# A nanobody on the helical face of acylphosphatase

The target is acylphosphatase from Bordetella parapertussis: MSDAHMETVHVIVKGKVQGVGYRHAAVRRAHMLGVTGWVQNLPDGTVEAVVQGTADQVDHMLEWLRRGPPAAQVRELASERSFEEKRYKHFAQL

The starting binder is a nanobody of 115 residues: QVQLVESGGGLVQAGGSLRLSCAASGFTVGTSSMYWYRQAPGKEREWVAAIETRLDLIEYADSVKGRFTISRDNAKNTVYLQMNSLKPEDTAVYYCYVFRRREYWGQGTQVTVSA

A model of the two together, with the target as the first chain:
């Protein structure tokens, strides 16, 4: 399938975002929204993610990532469009 | 250009009510998820309520459940936050928020709840 409106976005989430169930919650929200990609903790205490879907799906996922689960305190979300050709079939916790 | 303008804040005694409004322009509120956040002095900005258009869901932070109600009026392109049974700890600047390709925040409206 070739979908011209498919987008991939790389995200860095800063704040109190590790050890608060962030990655588990992100997987659940991605399933609900129909987005693919992955999420992982970085050694500097941030969360890194790749979000792939239609523009609408990506926007809704990014809106959630800015909020996070109840125990999280997201201070900043930085995002950048990626032009990579890789297609993700699932949303993985890494 | 996306803009969000909050209004309806003010000074109210504990137990009172306020209704906040977020007038949106540059997009249709019925096509985006809309959020309320708040920031008390010296604290991090925290999420309060969401109306999730794609998922047809309304969600609240535990600290406001049962007291606050988020809603929208698509004809007026406006999102509301009805705040009942207000407590001094609800004192904060309240922000409307949307993500459309990037983050957009309103200027905020001050809510002050006195004992």
């Amino acid at each position: 399938m070739s979908d011209a409106h498919m987008e991939t976005v790389h995200v860095i989430v800063k704040g109190k975002v590790q050890g608060v169930g962030y990655r588990h919650a992100a997987v659940r929200r991605a399933h609900m929204l129909g987005v693919t990609g992955w999420v992982q903790n970085l050694p500097d205490g941030t969360v890194e993610a790749v979000v792939q879907g239609t523009a609408d799906q990506v926007d809704h996922m990014l809106e959630w990532l800015r909020r996070g689960p109840p125990a999280a305190q997201v201070r900043e979300l930085a995002s950048e469009r990626s032009f990579e050709e890789k297609r993700y079939k699932h949303f993985a916790q890494l | 250009q996306v803009q969000l303008v909050e209004s309806g804040g003010g000074l109210v005694q504990a137990g009172g009510s306020l209704r906040l409004s977020c007038a949106a322009s540059g997009f249709t509120v019925g096509t985006s998820s809309m959020y309320w956040y708040r920031q008390a002095p010296g604290k991090e900005r925290e999420w309060v309520a969401a109306i999730e258009t794609r998922l047809d869901l309304i969600e609240y932070a535990d600290s406001v459940k049962g007291r606050f109600t988020i809603s929208r009026d698509n004809a007026k392109n406006t999102v509301y936050l009805q705040m009942n049974s207000l407590k001094p700890e609800d004192t904060a600047v309240y922000y409307c928020y949307v993500f459309r390709r990037r983050e957009y925040w309103g200027q905020g409206t001050q809510v002050t709840v006195s004992a």

The site is largely helical. It presents acidic target residues (Asp56, Asp59, Glu63), basic ones (Arg29, Arg66, Arg67), His60, and nonpolar surface at Met32, Leu33 and Leu62. The nanobody meets it with all three CDR loops and part of its framework.

Every structure here is computed, and every binding outcome is inferred from those structures rather than measured. Numbering is sequential along each chain and follows no antibody scheme. Each mutant is made from, and compared with, the incumbent, the best design so far. Mutations always belong to the binder.

## The CDR2 edge and the CDR3 core

Leu57Ile alters a CDR2 residue that only grazes target Met32. The variant's predicted affinity decreases, and the starting design remains the incumbent. No reliable pose emerges. So faint a contact does not explain the loss, though moving the side chain's branch nearer the backbone may disturb the loop.

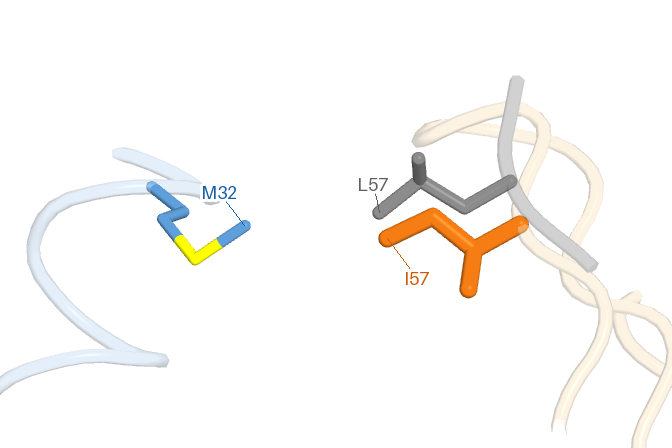
Leu57Ile beside target Met32, with the old side chain gray, the new one orange and target residues blue, as in all the close-ups. Throughout, dashed lines are the polar contacts of just the one model drawn; the text counts only contacts that most of the models share.

Thr53Ile + Phe99Val changes two loops. Thr53, in CDR2, brushes target His60, while Phe99, in CDR3, rests on target Asp59, Leu62 and Glu63 and makes a backbone hydrogen bond to Glu63. Predicted binding rises greatly, and this mutant becomes the incumbent. Val99 covers the same residues, whereas Ile53 has no steady partner. Binder Tyr37 gains a hydrogen bond to target Glu63 as binder Ser33 loses one, and binder Arg101 settles against target Glu7 and Asp59. The smaller valine may allow closer seating, but neither mutation can be credited alone.

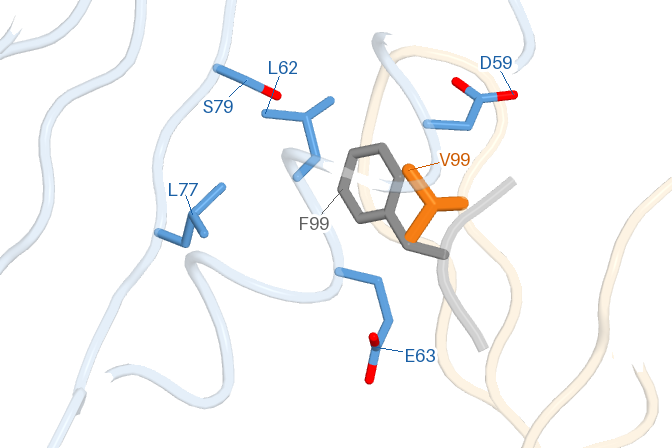
Phe99Val with target Asp59, Leu62, Glu63, Leu77 and Ser79.

## Around target Leu62 and Glu63

Tyr97His replaces a CDR3 ring that now lies only lightly against target Leu62, Glu63 and Arg66. The incumbent is predicted to be much the better binder. The mutant cannot be placed with confidence, suggesting that a shorter, more polar ring cannot do the tyrosine's job.

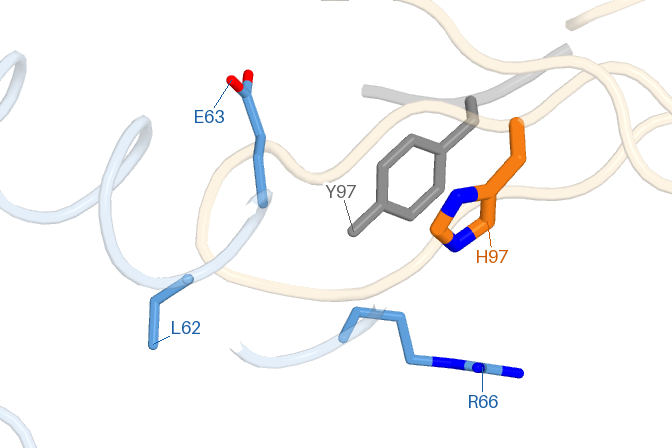
Tyr97His with target Leu62, Glu63 and Arg66.

Val99Asn puts an amide where valine packs against target Asp59, Leu62 and Glu63. The prediction amounts to a large setback, with no dependable pose. Asparagine is close to valine in size, so polarity is a likely cause: an amide is costly to bury beside a leucine unless it finds hydrogen-bonding partners.

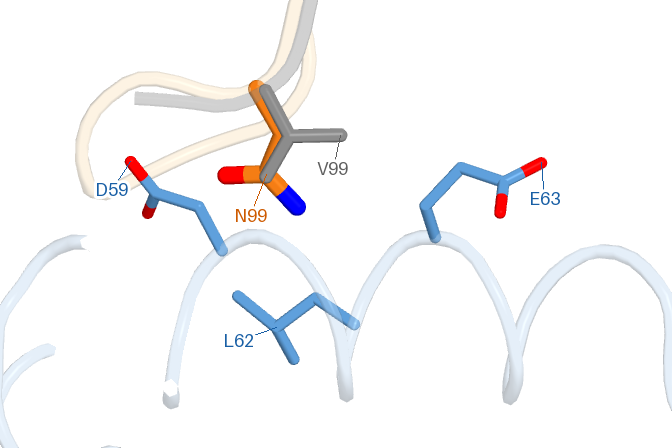
Val99Asn laid onto the incumbent's pose, with target Asp59, Leu62 and Glu63.

Tyr97Gln exchanges the ring near target Leu62, Glu63 and Arg66 for a flexible polar chain. Predicted affinity decreases sharply, and the binding mode is uncertain. Glutamine, like histidine, can form hydrogen bonds, so that ability alone seems insufficient here.

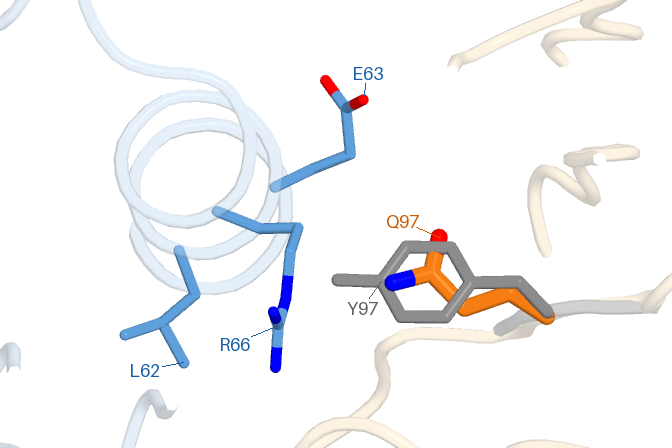
Tyr97Gln laid onto the incumbent's pose, with target Leu62, Glu63 and Arg66.

Tyr97Phe keeps the ring that skims those same target residues and removes only its hydroxyl. Modelled binding drops steeply, again without a trustworthy pose. Together, the substitutions at position 97 suggest that both the ring and its hydroxyl matter. The light target contacts do not show why; tyrosine may help organize the binder's own surface.

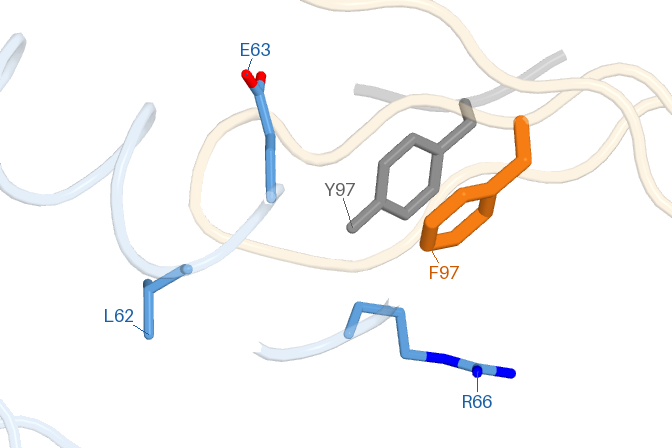
Tyr97Phe with target Leu62, Glu63 and Arg66.

Arg54Ile + Val99Gly removes a CDR2 salt bridge to target Asp56 along with the side chain covering target Asp59, Leu62 and Glu63. The incumbent is expected to bind far better, and the mutant finds no convincing placement. Isoleucine cannot pair with an acid, and glycine may leave a gap and loosen CDR3. Either could account for the loss.

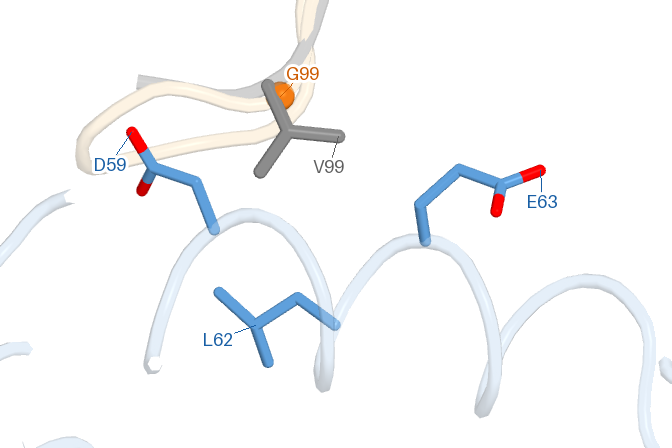
Val99Gly laid onto the incumbent's pose, with target Asp59, Leu62 and Glu63.

## Charged side chains of CDR3 and CDR2

Arg102Asp reverses the charge of a CDR3 residue in marginal contact with target Leu62 and Ser79. In the prediction this is a major setback, and no clear pose forms. The direct contacts explain little, but an added negative charge may be unwelcome in a loop that approaches target Glu7 and Asp59.

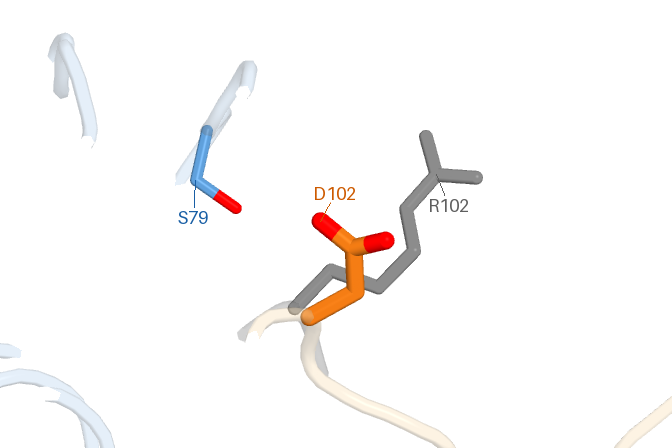
Arg102Asp laid onto the incumbent's pose, with target Ser79.

Glu103Ile replaces a CDR3 glutamate that forms a salt bridge with target Arg66 and leans on target Leu77. The variant's computed affinity decreases greatly, leaving its pose unresolved. Isoleucine could in principle pack against a leucine, but it offers arginine no countercharge, so the salt bridge is probably the more valuable contact.

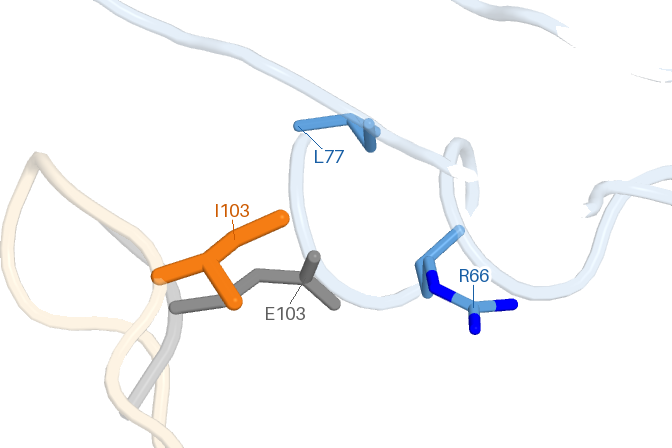
Glu103Ile with target Arg66 and Leu77.

Arg54Lys changes the basic CDR2 residue that packs against target Asp56 and pairs with its charge. Predicted binding rises, and the mutant takes over as incumbent. Lys54 keeps both interactions and also lies against target His60. Meanwhile, the hydrogen bond to target Glu63 passes from binder Tyr37 to Tyr35, and binder Arg101 loses its salt bridge to target Glu7. Lysine's slimmer tip may fit beside the histidine more easily while still meeting the acid.

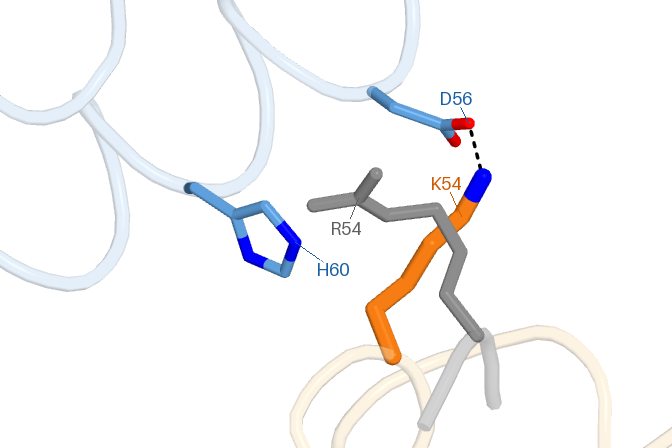
Arg54Lys with target Asp56 and His60.

## The loops facing target Asp59, His60 and Glu63

Ser33Leu enlarges a CDR1 residue that just reaches target His60 and Glu63. The incumbent is predicted to remain by far the better binder, and the mutant has no well-defined pose. Serine's sparse contacts need not mean spare room: leucine may crowd this polar spot.

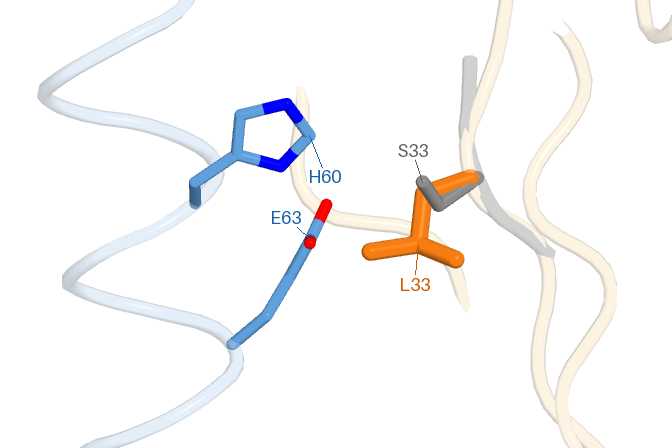
Ser33Leu laid onto the incumbent's pose, with target His60 and Glu63.

Val99Tyr + Arg101His alters CDR3 twice. Val99 sits on target Asp59, Leu62 and Glu63. Arg101 packs against target Glu7, Ala55 and Asp59, holding the last through a salt bridge and a backbone hydrogen bond. The computed result is a severe setback, with no credible pose. Tyrosine restores bulk at position 99, and histidine, shorter and mostly neutral, is a poor partner for Asp59. Their separate effects are unknown.

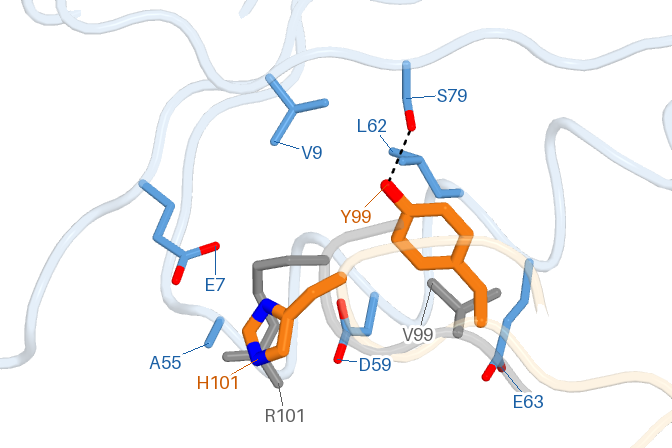
Val99Tyr + Arg101His with target Glu7, Val9, Ala55, Asp59, Leu62, Glu63 and Ser79.

Tyr35Glu + Arg100Phe replaces a CDR1 tyrosine that packs on and hydrogen-bonds to target Glu63, and a CDR3 arginine that hardly reaches target Asp59. Predicted affinity decreases substantially, and placement is unreliable. Glu35 would face another carboxylate, while Phe100 removes a positive charge near an acid. Both are plausible penalties, but the pair does not distinguish them.

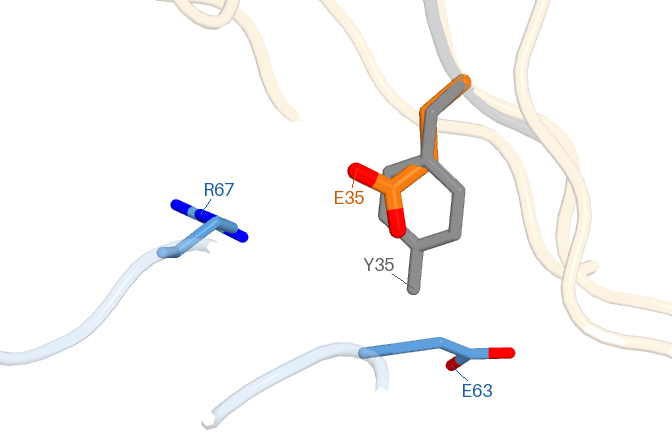
Tyr35Glu laid onto the incumbent's pose, with target Glu63 and Arg67.

Arg102Ser trades the arginine skirting target Leu62 and Ser79 for a small neutral residue. Modelled binding drops heavily, with no assured pose. Since serine fares poorly as well, repulsion from an introduced aspartate cannot be the whole explanation at this position. Arginine itself seems to contribute, perhaps through long-range attraction or loop shape.

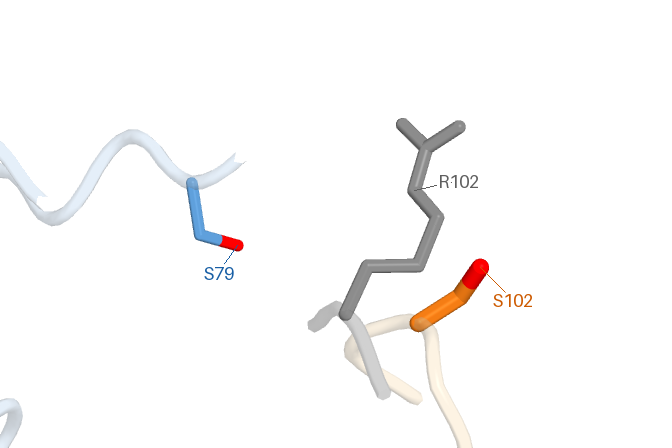
Arg102Ser with target Ser79.

Lys54Tyr + Arg101Tyr replaces two basic residues. Lys54 pairs with target Asp56 and touches His60; Arg101 pairs with target Asp59 and also touches Glu7 and Ala55. The incumbent is predicted to bind much better, although this mutant does adopt a pose. Tyr54 lies on target Leu33 and His60. Tyr101 lies on target Glu7, Ala55 and Arg81, with backbone hydrogen bonds to Asp59 and Ser79. Neither ring forms a salt bridge, suggesting that the new packing cannot repay the combined loss of charge pairing.

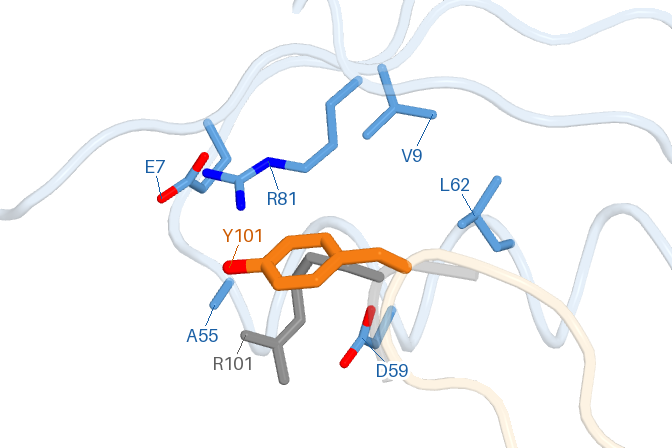
Arg101Tyr with target Glu7, Val9, Ala55, Asp59, Leu62 and Arg81.

Tyr35Asn shortens the CDR1 side chain that both rests on target Glu63 and hydrogen-bonds to it. The prediction is an improvement, and this mutant becomes the incumbent. Asn35 keeps the hydrogen bond without the ring's packing, and the pose shifts. Binder Glu52 now packs on and hydrogen-bonds to target His60, although it comes close to the like charge of Glu63. Packing is lost between binder Tyr37 and target Arg66, and between binder Arg101 and target Glu7. A compact neutral donor probably permits a better overall fit, without the repulsion expected of glutamate here.

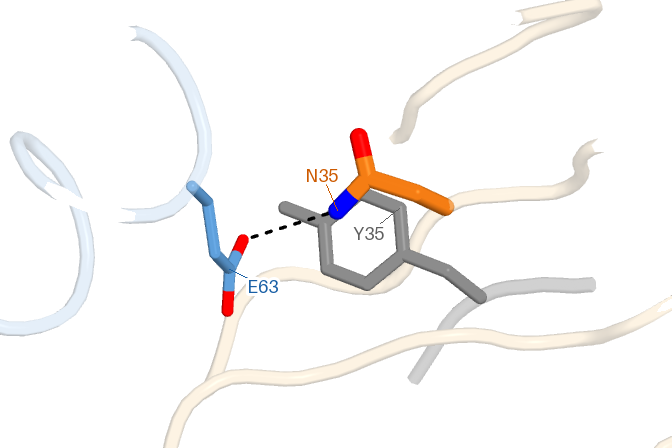
Tyr35Asn with target Glu63.

Glu52Arg + Glu59Arg reverses two CDR2 charges. Binder Glu52 engages target His60 near Glu63, and binder Glu59 forms salt bridges with target Arg29 and Arg67. The variant's predicted affinity decreases greatly, and no firm pose is found. Arg52 might relieve the repulsion from Glu63, but it may disrupt the His60 contact, and Arg59 would confront the target's arginines. The loss cannot be assigned to either alone.

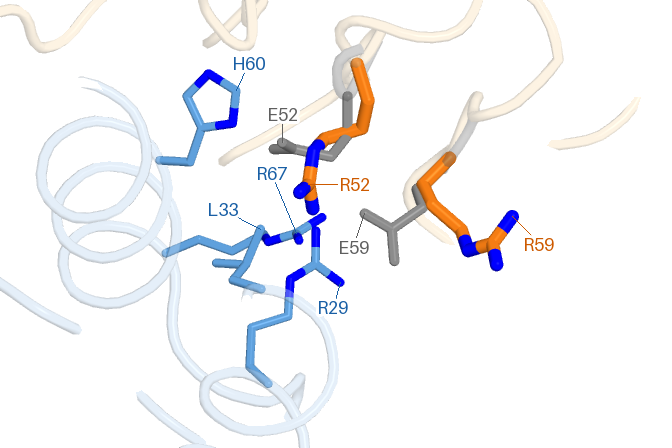
Glu52Arg + Glu59Arg laid onto the incumbent's pose, with target Arg29, Leu33, His60 and Arg67.

## The assembled interface

The best design carries Tyr35Asn + Thr53Ile + Arg54Lys + Phe99Val. It is predicted to bind far better than the starting nanobody, and its interface is modelled with confidence.

Its sequence is: QVQLVESGGGLVQAGGSLRLSCAASGFTVGTSSMNWYRQAPGKEREWVAAIEIKLDLIEYADSVKGRFTISRDNAKNTVYLQMNSLKPEDTAVYYCYVVRRREYWGQGTQVTVSA

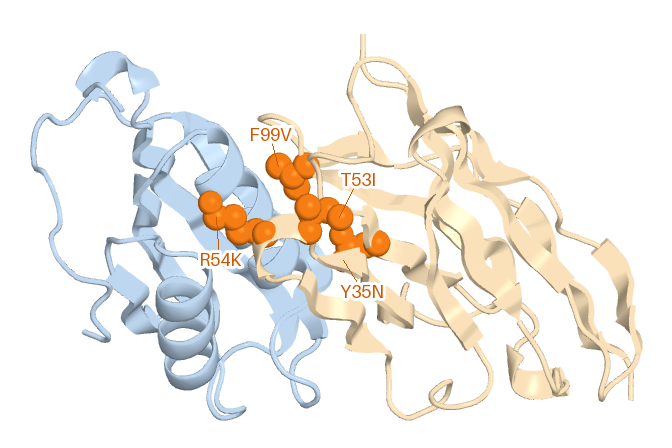
The final complex, with the target pale blue, the binder pale orange and side chains that differ from the start as orange spheres.

The predictions favor a binder that matches the target's charges on either side of a compact core. In that core, a small nonpolar residue, binder Val99, covers target Asp59, Leu62 and Glu63, while a short neutral donor, binder Asn35, hydrogen-bonds to Glu63. Binder Tyr97 packs against target Glu63 and Arg66 and appears to need both ring and hydroxyl.

Target Asp56 and Asp59 call for positive partners, supplied in the final pose by binder Arg100 and Arg101. Lysine is favored at binder position 54, where it ends up on target His60, without its earlier salt bridge; binder Glu52 engages the same histidine. The target's arginines call for acids: binder Glu59 for Arg29 and Arg67, and binder Glu103 for Arg66. Framework Trp47 and Trp105 add packing on target Arg67 and Arg66 respectively, and binder Leu55 covers target Met32 and Leu33.

The predictions discourage an amide at binder position 99, a bulky nonpolar residue at 33, and exchanging salt-bridging residues for nonpolar or like-charged ones, although part of that evidence comes from paired mutations. They also favor keeping binder Leu57 and Arg102, whose faint contacts with the target understate the predicted cost of replacing them.